The target is an SDR family NAD(P)-dependent oxidoreductase from Flavobacteriaceae.

Target sequence: MNKKAIVFGATSGIGRELARLLVNDGFTVVITGRRLERLHELRSESTEKYIVRQHDITDTEDSDKLFTELPEITDSIDLIIHNSGIGESNYDLEWEKDEPTLHTNVLGAAKIYQLSYNYFKKQGYGHLVGISSVASIRGNRNVPAYHASKAFQSSYLESLWMKAARTKKAQITVTNIMPGYVDTDIITGPTFWMAPLDKATVQIYKAIKAKKRKAYVTKRWLLVALTLKIIPAKLLMRYL

Starting minibinder: SEKIRILEEKIDTLLDINFEIFRRIGELENAVYESKDPEFNRKGKEEIEYLQDLSEDIIAAMASLVKEYEEELAKQ

The two are predicted to dock like this:
């Protein structure tokens, strides 16, 4: 059976490594992102297994068009991974630093989540994966839009997970992957060592194959998440 | 209140220790990932498991202190 996936945000980082793991596991993968040259570089690694579709997640009309085009590209899609996202420190609360984050991580993500869910509902099955962040758990005084946007993504994915449980006519799996922090310019509190990208990506793929509802990457980050959840905001702000 | 301040200091101390444990776990994970020495890797994984168990105990202790802290705040 020919397995097929879409990876939004496939041009670097976790998304690119997931696309590679998927191809190695027998998937044909539609790779998306803004940087066409990066998409073609990735496609050159296995020209028969990658399908390039340049896409800016903030262009909601093109998001509609992409999903309308899917029947021309493939008979079905088993897995959709949303990994598009940006963040920027905003110490002085300048609107122009937050607006792109909100546009990409909130509006763009919500649009892709809805289109993906409705596509799978019509298809009768599928697996939606959102890459959010441990940042979703608490605010951060220096990166408020990024943290808020990741909380939005986590909450939205939880809503879709609940909806899937009640959607009798389709078998839809929804997974929220919550990696630790990656960008030191965003993190102003104590820093945590990150597992190597390829190790983290393998753990993400294992969680996807296990159809987990939620996964922290790595287990260290689960312990970080538990710690952050129990501490009152007043005590956290003395560290943040 | 003096009680509240003492509870805050206890929680802060455990939080600092737990973050140091997280840092050490990250260092060990990277070292085990890079190493090809089976004995080093076995011992590193054992230390990681020990530190994870310790962190769980610290989290439980912090949760208990936070409950007491919130109860003291409610008296105000």
């Amino acid at each position: 059976m020919n397995k097929k996936a879409i990876v939004f945000g496939a041009t670097s980082g976790i998304g690119r490594e997931l696309a590679r793991l998927l191809v190695n596991d027998g998937f044909t993968v539609v790779i998306t992102g803004r940087r066409l040259e990066r998409l073609h570089e990735l496609r050159s690694e296995s020209t028969e297994k990658y399908i390039v579709r340049q896409h800016d997640i903030t262009d909601t009309e093109d998001s509609d068009k992409l999903f309308t085009e899917l029947p021309e590209i493939t008979d079905s899609i088993d897995l959709i991974i949303h990994n598009s996202g940006i963040g920027e420190s905003n110490y002085d609360l300048e609107w122009e630093k937050d607006e792109p984050t909100l546009h990409t991580n909130v509006l763009g993500a919500a649009k892709i989540y809805q289109l993906s869910y409705n596509y799978f509902k019509k298809q009768g099955y599928g697996h939606l994966v959102g890459i959010s962040s441990v940042a979703s758990i608490r605010g951060n005084r220096n990166v408020p839009a990024y943290h808020a946007s990741k909380a939005f993504q986590s909450s939205y994915l939880e809503s879709l997970w609940m909806k899937a449980a009640r959607t009798k006519k389709a078998q839809i799996t929804v997974t929220n992957i919550m990696p630790g922090y990656v960008d030191t310019d965003i993190i102003t509190g104590p820093t945590f060592w990150m597992a190597p990208l390829d190790k983290a990506t393998v753990q993400i793929y294992k969680a996807i194959k296990a159809k987990k509802r939620k996964a922290y990457v790595t287990k260290r980050w689960l312990l970080v998440a538990l710690t952050l959840k129990i501490i009152p905001a007043k005590l956290l702000m003395r560290y943040l | 209140s003096e009680k509240i301040r003492i509870l805050e200091e206890k929680i802060d101390t455990l939080l600092d220790i737990n973050f140091e444990i997280f840092r050490r776990i990250g260092e060990l994970e990277n070292a085990v990932y890079e190493s090809k020495d089976p004995e080093f890797n076995r011992k590193g994984k054992e230390e990681i498991e020990y530190l994870q168990d310790l962190s769980e105990d610290i989290i439980a202790a912090m949760a208990s202190l936070v409950k007491e802290y919130e109860e003291e705040l409610a008296k105000q």

Every structure and outcome here is a computed prediction, with nothing measured in the laboratory.

## Position 63

With A63->L, does the binder become less sticky toward the target? No, it is predicted to be about equally sticky. On the binder's second helix, alanine only grazes the target's I230, while leucine rests against it. The added contact brings no clear gain, so the starting design remains the template.

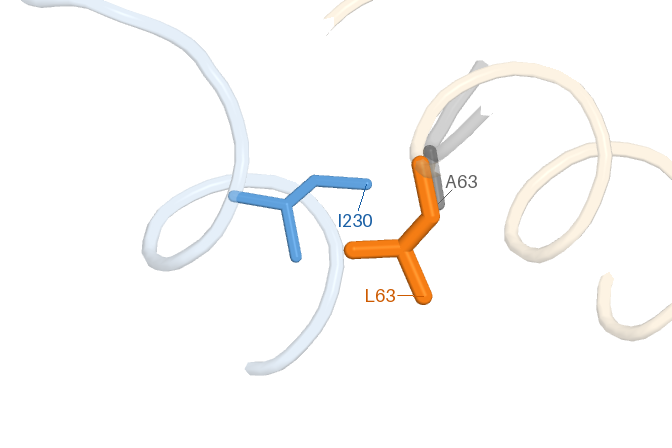
A63->L beside the target's I230, with the old side chain gray, the new one orange and target residues blue. The close-ups each come from a single predicted structure, whose polar contacts are dashed; the description keeps to bonds found in a majority of the models.

## Position 16

Is D16->Q an upgrade? Yes, a predicted upgrade. Aspartate on the first helix hydrogen-bonds to the target's Y239. Glutamine keeps that bond and also lies against the tyrosine, which may suit a longer, uncharged side chain. This candidate becomes the template.

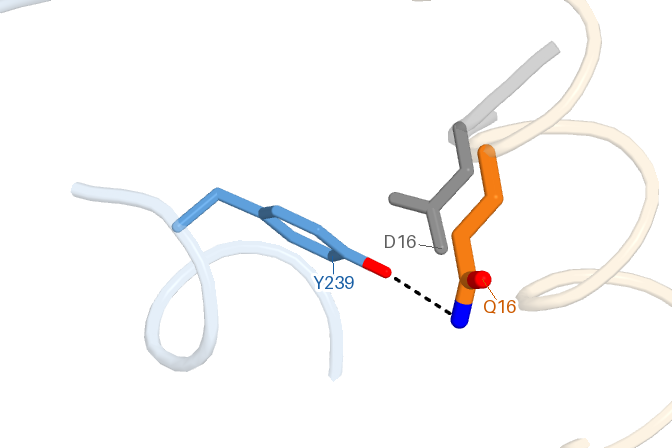
D16->Q with the target's Y239.

## Position 18

Is N18->Q bad news for binding? No, the prediction is good news. Both amides hydrogen-bond from the first helix to the target's T227, and the binder's M62 gains contact with the target's I231. Glutamine's extra carbon may let the bond form more comfortably. The mutation joins the template.

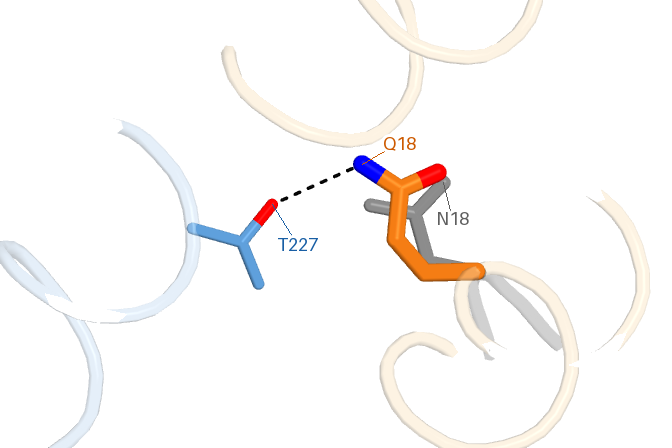
N18->Q with the target's T227.

## Position 26

Is complex formation favoured or disfavoured by G26->D? Disfavoured, in the model. Glycine on the first helix scarcely meets the target's F192 and R220. Aspartate touches the target's W193 and forms a salt bridge with R220, but the binder's F22 and I25 lose R220, and its R23 loses F192. The new charge seems to cost more in neighbouring packing than it earns, and is dropped.

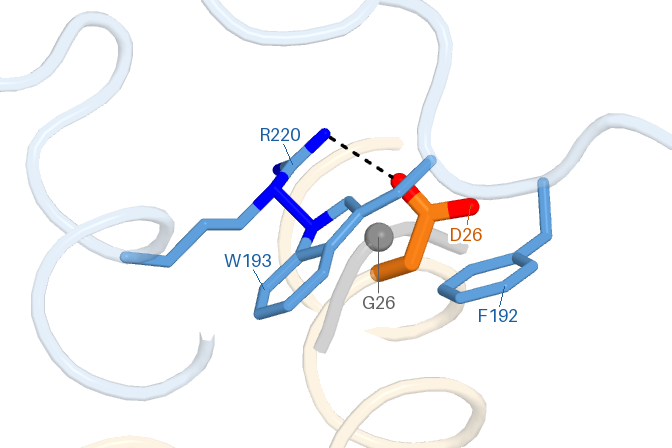
G26->D among the target's F192, W193 and R220.

## Positions 23 and 56

Do R23->F and E56->Y together make the binder less sticky? No, predicted stickiness is about the same. Position 23 loses its hold on the target's F192. On the second helix, position 56 trades a salt bridge with the target's K219 for packing against L223 and L226. Other contacts rearrange too, and gains may offset losses. The template stays.

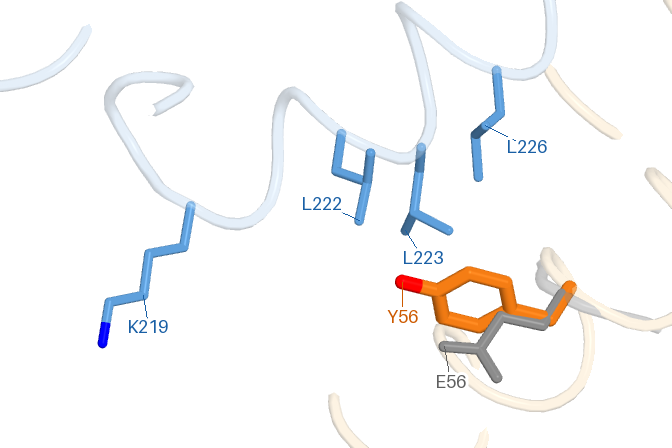
E56->Y near the target's K219, L223 and L226.

## Positions 15 and 23

Is L15->I with R23->K an upgrade? Yes, the model makes it an upgrade. On the first helix, isoleucine sits against the target's I231 and Y239 as leucine did, and lysine keeps arginine's contact with the target's F192. The binder's M62 loses the target's I231. These contacts do not explain the gain, and neither mutation can be credited alone. Both enter the template.

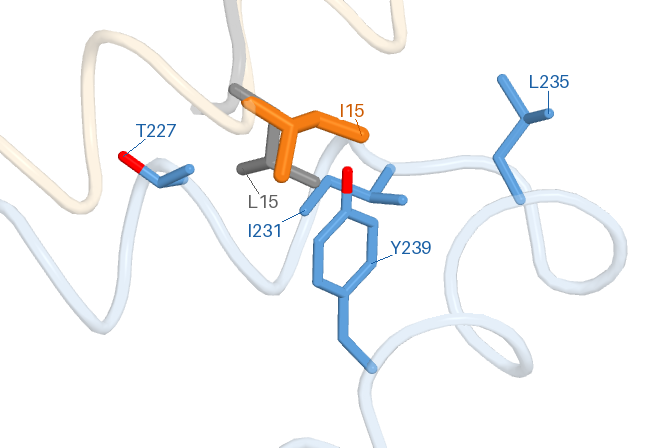
L15->I near the target's I231 and Y239.

## Positions 19 and 62

Are F19->M and M62->L bad news for binding? Neither good nor bad, as predicted. Methionine takes over phenylalanine's contact with the target's Y239. Leucine on the second helix keeps the target's I230 but lets go of T227, while the binder's E8 gains a salt bridge with the target's R238. These hydrophobic swaps seem tolerable as a pair, but are not kept.

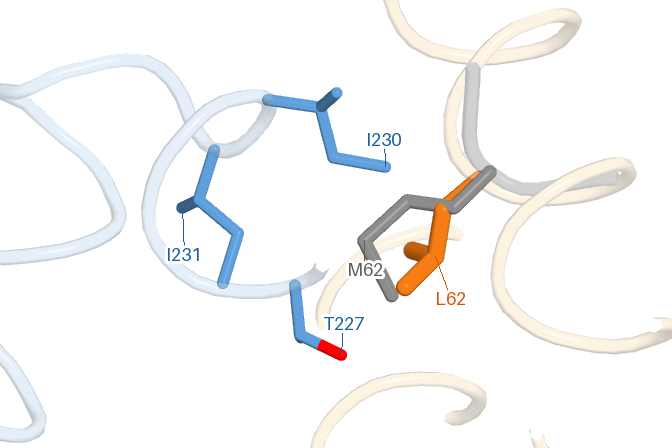
M62->L near the target's T227, I230 and I231.

## Position 66

Does V66->K favour or disfavour the complex? Neither; computed formation is essentially unaffected. Valine on the second helix touches the target's P232. Lysine leans on the target's I230 instead, presumably through its carbon chain, and the binder's I11 picks up P232. The template keeps valine.

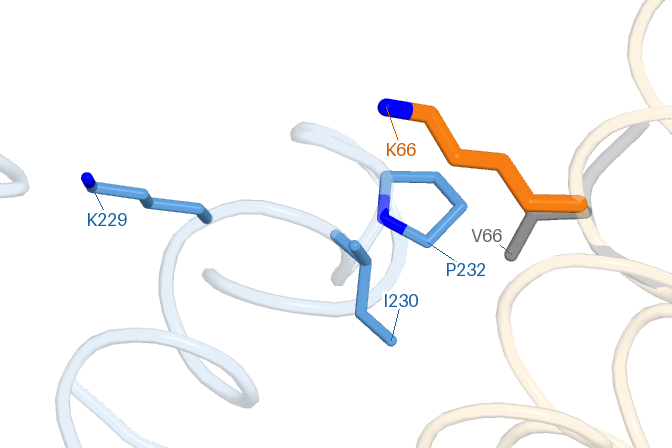
V66->K near the target's I230 and P232.

## Position 18 again

With Q18->R, does the binder become less sticky? Yes, it is predicted to be far less sticky. Arginine retains the hydrogen bond to the target's T227 and adds one to the backbone of L223. However, the binder's Q52 loses the target's K219 and L223, and its M62 loses T227, although its I59 gains I230. A long, charged residue here probably disturbs the seating of the second helix. Glutamine stays.

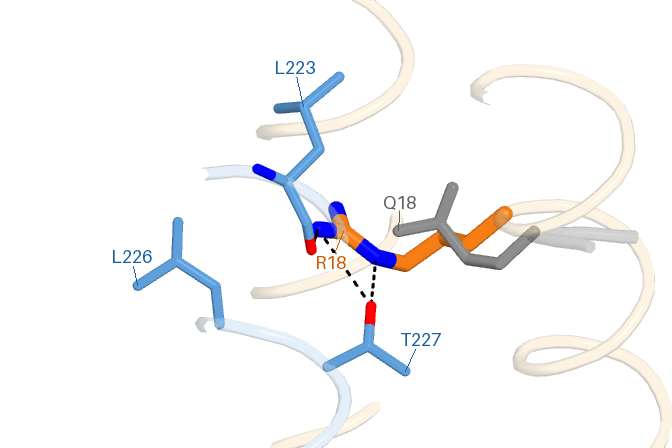
Q18->R with the target's L223, L226 and T227.

## Position 11

Is I11->D an upgrade? No, a predicted downgrade. Both residues contact the target's L235 from the first helix, so the difference is probably chemical: a carboxylate against leucine gives up water without gaining a polar partner. The template keeps isoleucine.

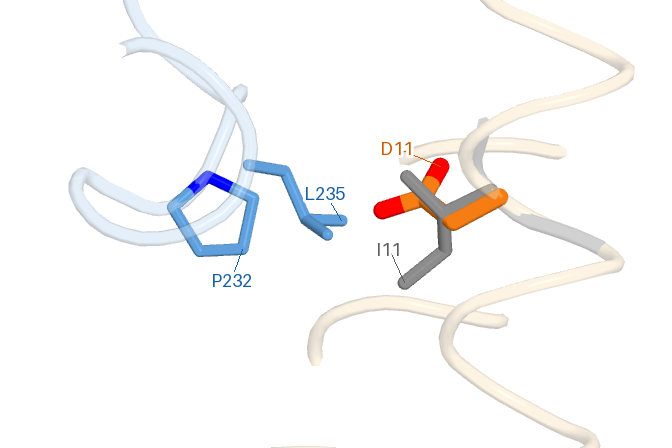
I11->D near the target's P232 and L235.

## Positions 12 and 27

Is D12->L with E27->L bad news for binding? It is computed to be neither good nor bad. Both lie on the first helix. Position 12 exchanges a salt bridge with the target's R238 and a hydrogen bond to Y239 for packing against both and L235, which may compensate. Position 27 goes from brushing the target's F192 to no lasting contact. Neither mutation is kept.

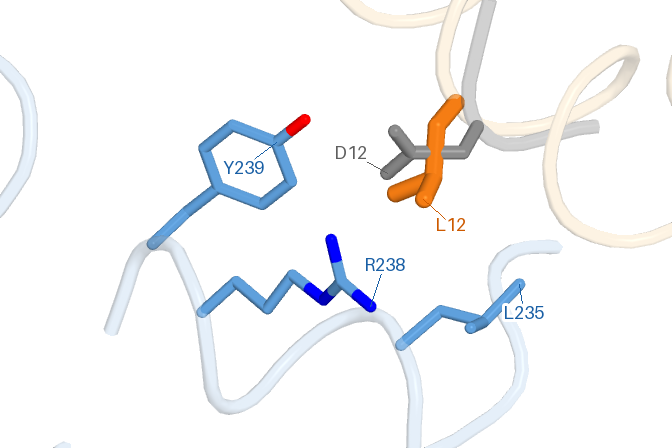
D12->L with the target's L235, R238 and Y239.

## Positions 12 and 59

Is the complex favoured or disfavoured by D12->S with I59->R? The prediction is that it is disfavoured. Serine holds only a hydrogen bond to the target's R238, losing the salt bridge, the packing and the bond to Y239. On the second helix, arginine keeps isoleucine's contact with the target's L226 but loses L223, and brings charge to a hydrophobic patch. Either mutation could be responsible, and both are dropped.

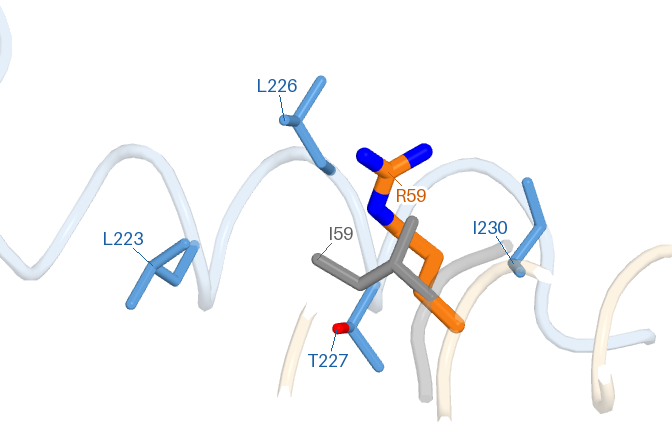
I59->R near the target's L223 and L226.

## Position 26 again

Does G26->Y leave the binder less sticky? No, about equally sticky in the model. Tyrosine lies against the target's W193 and R220, which glycine does not properly engage, and neighbouring contacts survive. Size alone therefore seems unlikely to explain aspartate's setback here. The template keeps glycine.

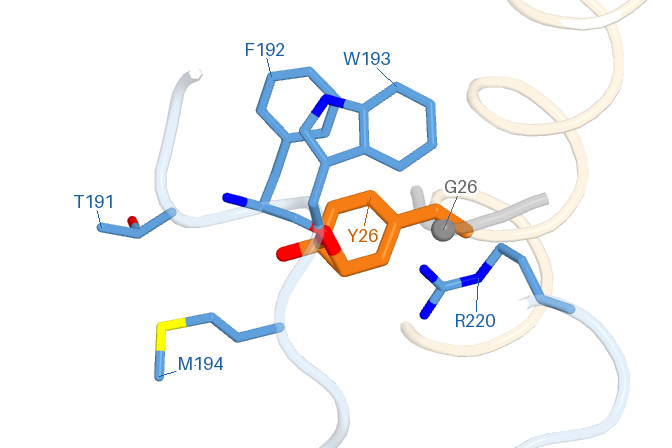
G26->Y near the target's F192, W193 and R220.

## Position 33

Is Y33->W an upgrade? No, more of a predicted sidegrade. Both rings reach from the first helix to the target's P196 and D198. Tryptophan adds contact with K199 but loses the hydrogen bond to D198, apparently an even trade. Tyrosine stays.

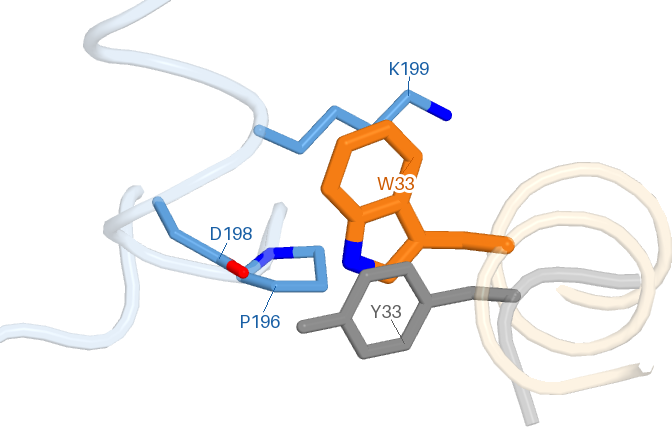
Y33->W with the target's P196, D198 and K199.

## Position 29

Is E29->Q bad news for binding? Neither good nor bad, by prediction. Glutamate on the first helix forms a salt bridge with the target's R220, whereas glutamine only skims T218 and R220. The bridge seems to contribute little, and the template is unchanged.

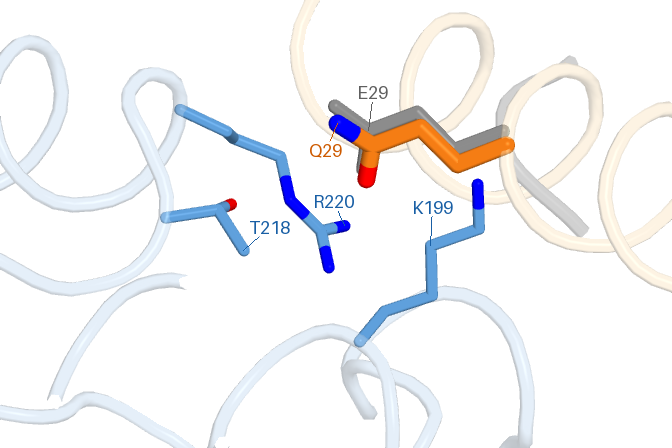
E29->Q near the target's T218 and R220.

## The overall best

The best design carries L15->I, D16->Q, N18->Q and R23->K. It is predicted to bind far better than the start, with a confidently modelled interface, although Q16's contact with the target's Y239 does not show in the final model.

Final sequence: SEKIRILEEKIDTLIQIQFEIFKRIGELENAVYESKDPEFNRKGKEEIEYLQDLSEDIIAAMASLVKEYEEELAKQ

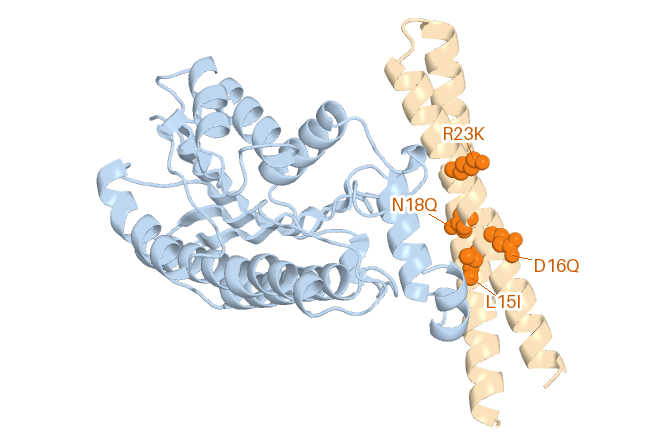
The final complex, with the target pale blue, the binder pale orange and side chains that differ from the start as orange spheres.

## What does this target want from a binder?

The predictions favour hydrophobic cover along the target's stretch from L223 to Y239. The binder's I11, I15 and F19 cover L235, I231 and Y239, while its I59, M62, V66 and Y69 cover L223, L226, I230 and P232. The binder's aromatic F22 spans the target's W193, R220, L223, V224 and T227, though it is never varied.

Among polar residues, the predictions favour glutamine at binder positions 16 and 18, the latter bonding to the target's T227. I15 and K23 are favoured as a pair. Salt bridges from binder positions 12, 29 and 56 appear replaceable, and extra bulk at 26, 33 or 63 earns little.

They disfavour aspartate at binder positions 11 and 26, serine at 12 combined with arginine at 59, and above all arginine at 18. Even a new salt bridge or hydrogen bond can be a poor bargain when neighbouring packing is lost.